Side-chain changes in a minibinder against Prochlorococcus Psb28

Target, photosystem II reaction center protein Psb28: MTKINENVAIQFVKGENEKDQPEIRLFRNLDGKKGKAVYKFYKPKTITLTNYKSVQRMFLIDSEGVLSTKKIDLSISEDHVKEVKSTYNWNSEEEFERFMRFASRYANSLSQN

Starting binder, 85 residues: QIVELSDEDQEKAKEFAKAYAKEYGKDVNESKSKVDIKELKEGELDLILTPYQIKLLADLYKDVKDDNGDDDFKIAMALFLKLIN

Folding the sequences together gives this model.
Amino acid sequence: MTKINENVAIQFVKGENEKDQPEIRLFRNLDGKKGKAVYKFYKPKTITLTNYKSVQRMFLIDSEGVLSTKKIDLSISEDHVKEVKSTYNWNSEEEFERFMRFASRYANSLSQN
Amino acid sequence: QIVELSDEDQEKAKEFAKAYAKEYGKDVNESKSKVDIKELKEGELDLILTPYQIKLLADLYKDVKDDNGDDDFKIAMALFLKLIN
Repeated sequence: MTKINENVAIQFVKGENEKDQPEIRLFRNLDGKKGKAVYKFYKPKTITLTNYKSVQRMFLIDSEGVLSTKKIDLSISEDHVKEVKSTYNWNSEEEFERFMRFASRYANSLSQN
Repeated sequence: QIVELSDEDQEKAKEFAKAYAKEYGKDVNESKSKVDIKELKEGELDLILTPYQIKLLADLYKDVKDDNGDDDFKIAMALFLKLIN
């Protein structure tokens, strides 16, 4: 009756959801279990010239918990953060499936607003 | 080889692809329909996707995995590429 936790989000700054939709580059070995997803946000709304040096992780948050990665690449101009790229790796079929559940939930959350 | 989608799954995938292509301004066109399934036997896939495209892939993967064995991701990817092209 009360709300169940429905926070499905991507955060670079804890507690601050990214609001724009990312471009996602997906890599996977067809004959192996390893792969990665590179999330790219153009002009990320939560990362600024005053806080970008403190950005250490991307958090992928859903009802099952939090996935995170420290693989962050920022592109900075004189007056704003131009883009952030963050790479999430998996090393097993089970980890891939966990990631895919997050990705599906995230897409659903965007259609709900 | 390519696994044929059910009629229901094909319609769902087409509707999903059309919806997100309009919403995100990305043209899901036939340019990728030229990707042969034989090219998916290479050791790595490299695709740029929107969240909705990943959801479509996730849905296809789940359906294929329920019906198939070890090649489920390869087959799901081949079907996915056919649907977005």

The site combines a strand edge with a neighboring helix. The binder's third strand pairs with target Ile24, Leu26 and Arg28. Its second helix lies against the target helix bearing Glu97, Met100 and Ala107, and its third helix approaches target Leu30 and Phe96. All structures and outcomes here come from computation, not measurement. Each mutant is made from, and compared with, the running best.

1. Lys55Glu with Phe73Trp is computed to be unfavorable. Binder Lys55 lies against target Ser104, Ala107 and Asn108, while binder Phe73 nestles among target Arg28, Leu30 and Phe96. The mutant cannot be placed reliably on the target, so either the charge reversal or the larger ring could be responsible.

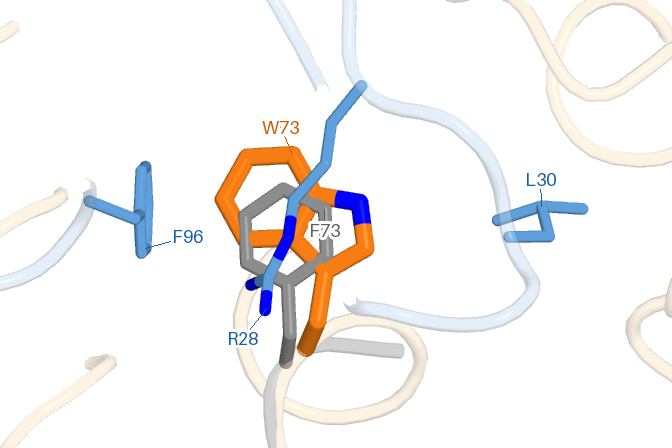
Phe73Trp near target Arg28, Leu30 and Phe96, with the old side chain gray, the new one orange and target residues blue. Here and below, any dashes link polar atoms that lie close in one sampled model; the text counts only contacts that most of the models share.

2. Pro51Tyr is predicted to bind more weakly. Binder Pro51, in the second helix, meets a largely nonpolar patch of target Pro22, Ile24, Tyr106, Ala107 and Leu110. Tyrosine may bring its hydroxyl into unsuitable surroundings, but the modelled complex is too uncertain to tell.

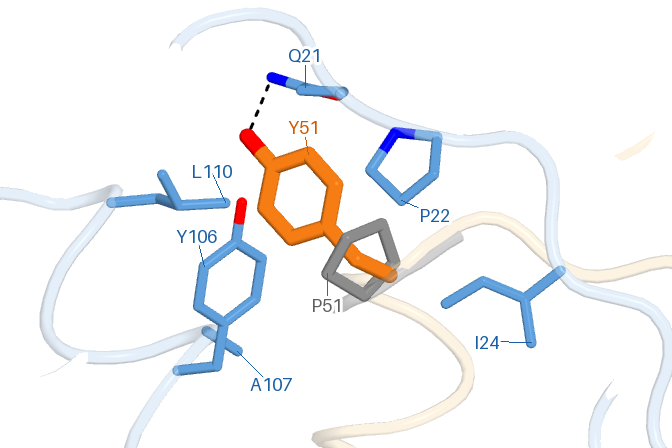
Pro51Tyr near target Pro22, Ile24, Tyr106, Ala107 and Leu110.

3. The predicted effect of Leu57Phe is negative. Binder Leu57 rests on target Met100, and the mutant has no dependable binding geometry. A broad, rigid ring may fit this space less well than leucine.

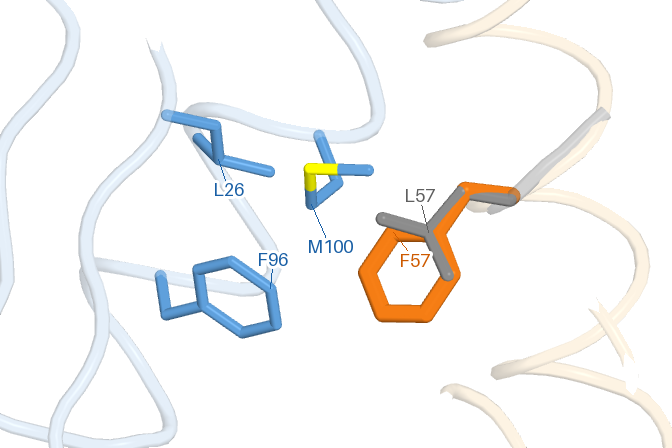
Leu57Phe near target Leu26, Phe96 and Met100.

4. Leu40Phe with Asp71Arg is predicted to bind more tightly and becomes the running best. In the binder's second strand, Phe40 packs against target Leu30, which leucine only grazed. In the third helix, Arg71 forms a salt bridge with target Glu97, replacing the one from binder Lys65. Binder Lys74 also pairs with target Asp31, and binder Asp72 no longer sits close to the like-charged target Glu93. Better charge matching and added packing could both contribute.

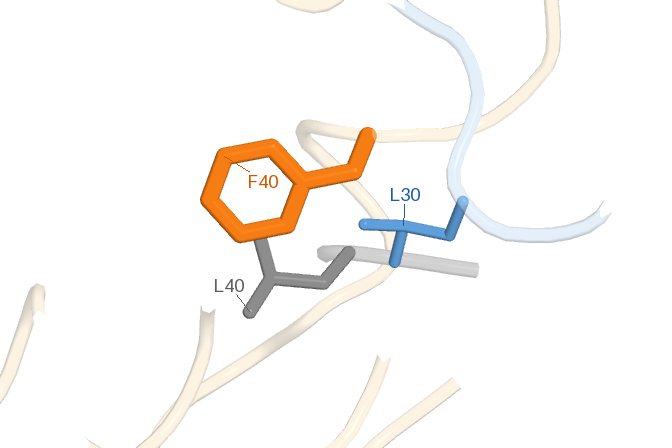
Leu40Phe beside target Leu30.

5. Glu42Arg with Leu45Phe is computed to be unfavorable. Binder Glu42, in a loop, touches target Asn29, and binder Leu45, in the pairing strand, lies on target Arg28. No reliable complex emerges. Added positive charge near that arginine or crowding of the paired strands might explain the loss.

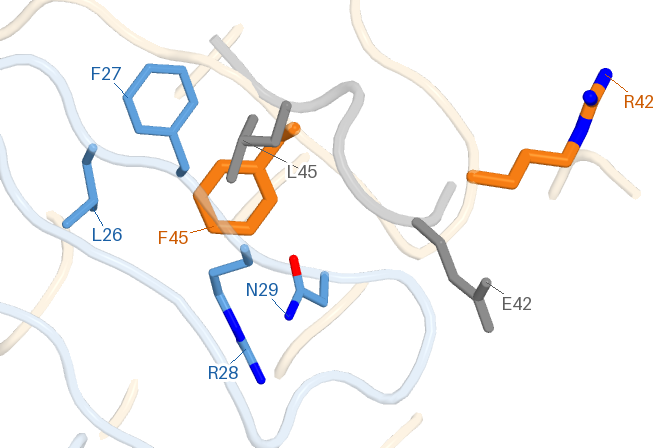
Leu45Phe and Glu42Arg near target Leu26, Phe27, Arg28 and Asn29.

6. For Phe40Arg with Leu45Gln, the predicted effect is strongly negative. The original binder residues cover target Leu30 and Arg28, respectively, and the mutant's placement is uncertain. Both changes replace a nonpolar side chain with a polar one, and their effects cannot be separated.

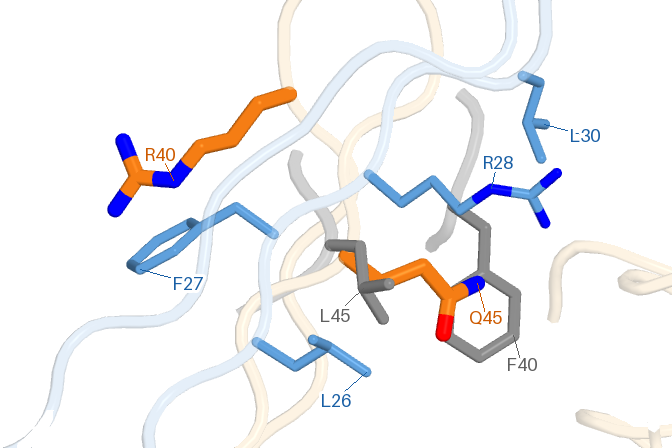
Leu45Gln and Phe40Arg near target Leu26, Phe27, Arg28 and Leu30.

7. Phe73Tyr is predicted to bind more weakly. It adds only a hydroxyl to the binder ring lodged among target Arg28, Leu30 and Phe96. Burying that group may carry a cost in this design, although there is no trustworthy model of the new contacts.

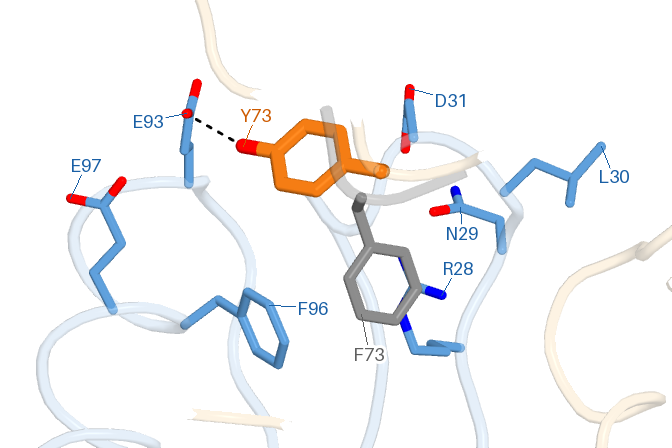
Phe73Tyr near target Arg28, Leu30, Glu93 and Phe96.

8. Lys62Phe is computed to be favorable and is carried forward. Binder Lys62, in the second helix, has no lasting target contact, whereas phenylalanine lies across target Glu97, Met100 and Arg101. The ring probably benefits from covering the methionine and the hydrocarbon stems of its charged neighbors. Binder Ile54 also gains packing with target Leu26 and Phe99.

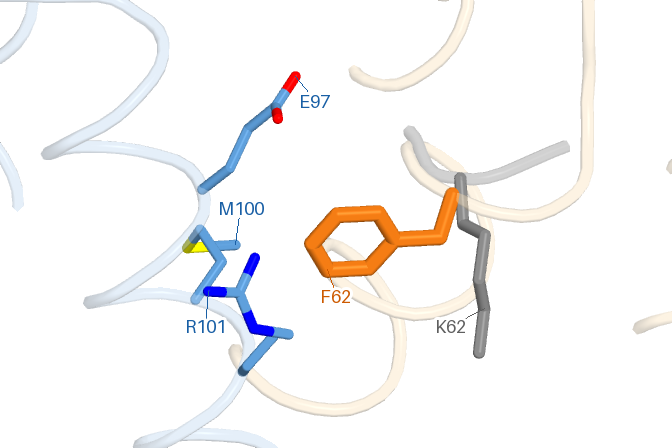
Lys62Phe near target Glu97, Met100 and Arg101.

9. Phe62Gln with Lys74Phe is predicted to bind much more weakly. The mutant gives up the ring over target Glu97, Met100 and Arg101, along with a lysine that lies against target Leu30, and finds no convincing orientation. Losing the ring plausibly matters, given mutant 8, but the change at binder position 74 may add to the damage.

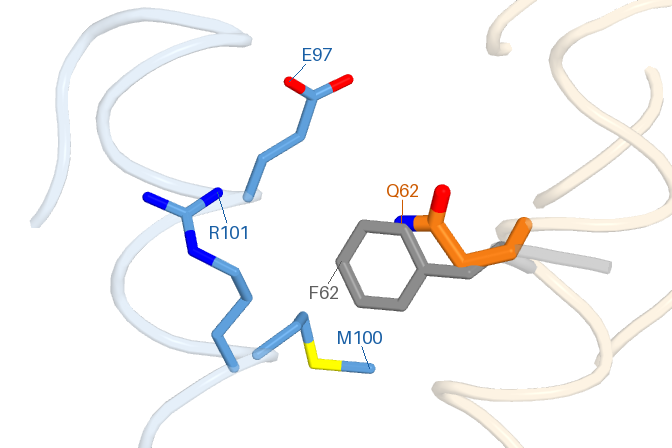
Phe62Gln near target Glu97, Met100 and Arg101.

10. The predicted effect of Phe40Asn is positive, making it the running best. Binder Phe40 packs against target Leu30, but asparagine makes no persistent contact. Instead, binder Val3 reaches Leu30, and binder Glu44 gains packing on target Arg28 and a backbone hydrogen bond to target Asn29. Binder Leu45 and Pro51 lose some contacts. The gain seems to come indirectly, from a resettled interface, and shows that the model needs no ring at position 40.

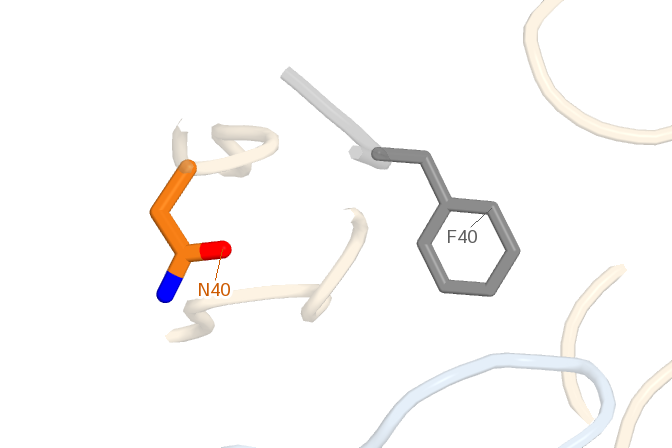
Phe40Asn, with the old binder laid onto the new pose and no target residue close enough to draw.

11. Pro51Phe is computed to be about neutral and is not kept. The ring retains proline's contacts with target Ile24, Ala107 and Leu110 and adds Gln21, Pro22 and Tyr106. However, binder Val3, Ile54 and Lys55 lose contact with target Leu30, Met100 and Ser104, respectively, perhaps cancelling the gain. Bulk is thus tolerated here. The contrast with mutant 2 could reflect the missing hydroxyl or the intervening changes.

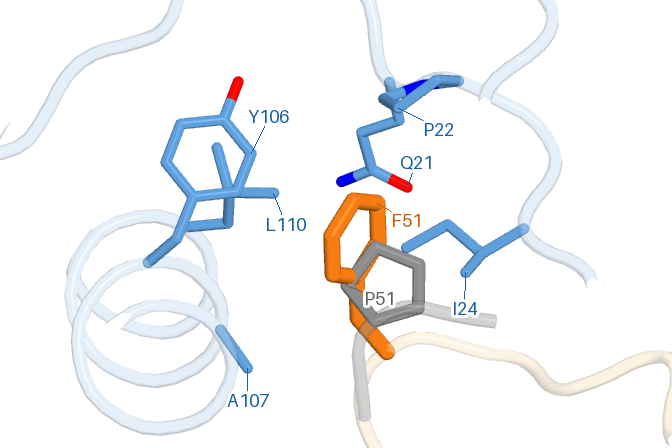
Pro51Phe near target Gln21, Pro22, Ile24, Tyr106, Ala107 and Leu110.

12. Tyr52Gln with Ile54Leu is predicted to bind more tightly, and both changes are retained. Binder position 52 only brushes the target near Ala107 with either side chain. Binder Leu54 keeps isoleucine's contacts with target Ile24 and Met100 and adds Phe99 and Ala103. Binder Asp59 also gains a hydrogen bond to target Ser104. Leucine's shape may better fill the nonpolar groove between the target's strand and helix, although that change is not tested alone.

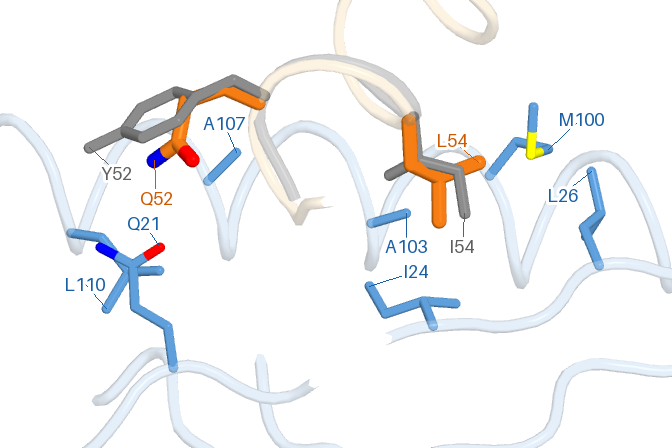
Ile54Leu and Tyr52Gln near target Ile24, Met100, Ala103 and Ala107.

13. Glu39Leu with Phe73Tyr has a negative predicted effect. Binder Tyr73 keeps phenylalanine's contacts with target Arg28, Leu30 and Phe96. Binder Leu39 reaches target Leu30, unlike the glutamate, as does binder Ile37. Meanwhile, binder Met77 loses contact with Leu30, and binder Glu44 loses its backbone hydrogen bond to target Asn29. The new packing may simply displace more useful interactions.

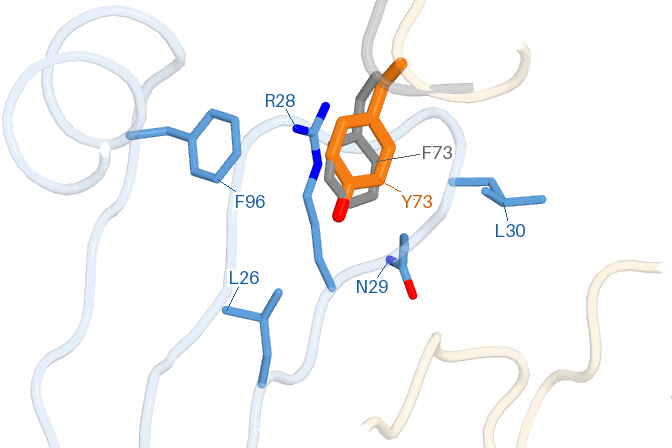
Phe73Tyr near target Leu26, Arg28, Asn29, Leu30 and Phe96.

14. Phe73Tyr alone leaves predicted binding essentially unchanged, so the running best stands. The ring again meets target Arg28, Leu30 and Phe96, and small gains elsewhere, including a hydrogen bond from binder Gln52 to the backbone of target Ala107, bring no net benefit. This implicates Glu39Leu, alone or in combination, in mutant 13. Comparison with mutant 7 suggests that the hydroxyl's cost depends on the surrounding design.

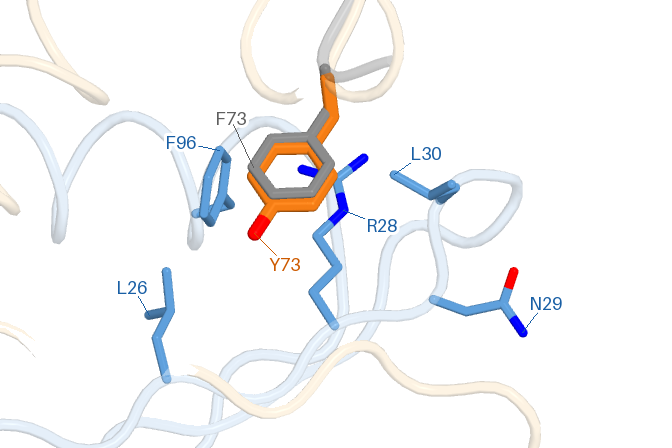
Phe73Tyr as a single change, near target Leu26, Arg28, Asn29, Leu30 and Phe96.

15. Leu45Val with Leu79Ala is computed to be favorable and becomes the running best. Binder Val45 preserves the backbone hydrogen bonding to target Arg28 and the packing on target Leu30, and now packs against Arg28 as well. The backbone hydrogen bond to target Asn29 passes from binder Glu44 to Gly43. Valine is compact and suits strands, which may help the pairing. Binder position 79, in the third helix, has no stable target contact before or after, but could act through the fold.

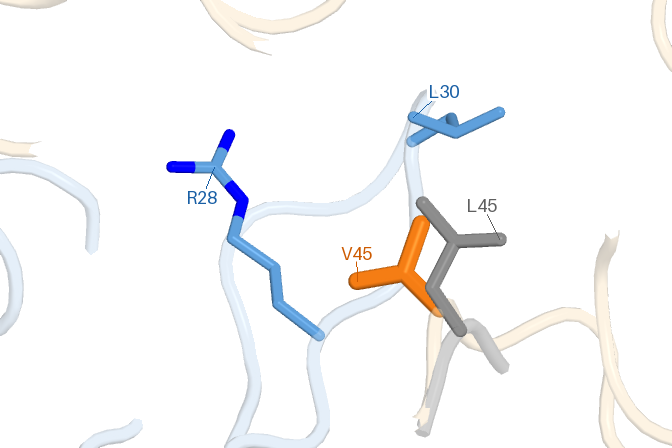
Leu45Val beside target Arg28 and Leu30.

16. Asp27Pro with Leu60Ile has no appreciable predicted effect and is not adopted. Neither binder position, one in a loop and the other in the second helix, engages the target consistently with either side chain, in keeping with the neutral result.

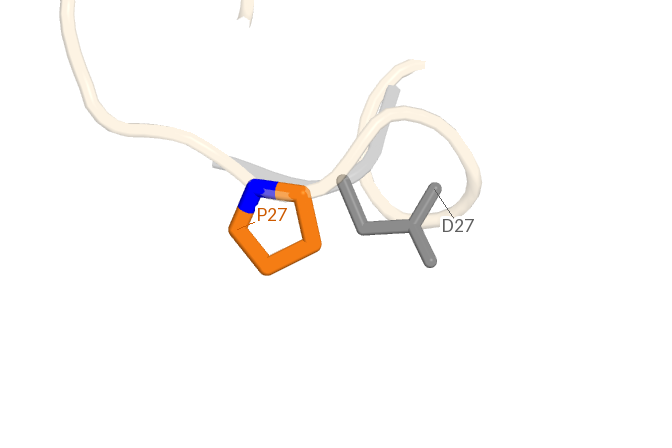
Asp27Pro, with no target residue close enough to draw.

The best design overall is mutant 15, which is predicted to bind far more tightly than the start. It carries Leu40Asn, Leu45Val, Tyr52Gln, Ile54Leu, Lys62Phe, Asp71Arg and Leu79Ala.

Final binder: QIVELSDEDQEKAKEFAKAYAKEYGKDVNESKSKVDIKENKEGEVDLILTPQQLKLLADLYFDVKDDNGDRDFKIAMAAFLKLIN

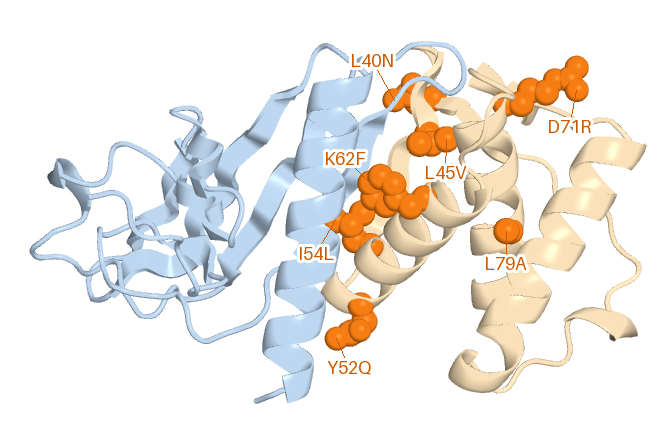
The final complex, with the target pale blue, the binder pale orange and side chains that differ from the start as orange spheres.

The predictions favor a binder that pairs with the target's strand edge and covers the adjacent nonpolar groove. Binder Val45, Leu47 and Leu49 supply backbone hydrogen bonds to target Arg28, Leu26 and Ile24, with a compact nonpolar side chain favored at 45. Along the second helix, proline suffices at 51, and leucines at 54 and 57 join Ala58 around target Met100. The clearest direct gain is a ring at binder position 62, over target Glu97, Met100 and Arg101. Binder Phe73 fills the space among target Arg28, Leu30 and Phe96, while position 40 does better with a small polar residue than with phenylalanine.

Polar contacts frame this core: binder Asp46 pairs with target Arg25, binder Lys74 with target Asp31, and binder Tyr61 hydrogen-bonds to target Glu93 and Glu97. The bridge from binder Arg71 does not persist in the final model.

The predictions argue against phenylalanine at binder position 57 and tyrosine at 51, and find tyrosine at 73 neutral at best. Leu39, Arg40, Arg42, Phe45, Gln45, Glu55, Gln62, Trp73 and Phe74 in the binder also warrant caution, though each appears only in an unfavorable pair. Added bulk is computed to help where it covers unused target surface, and offers little where existing contacts are lost in exchange.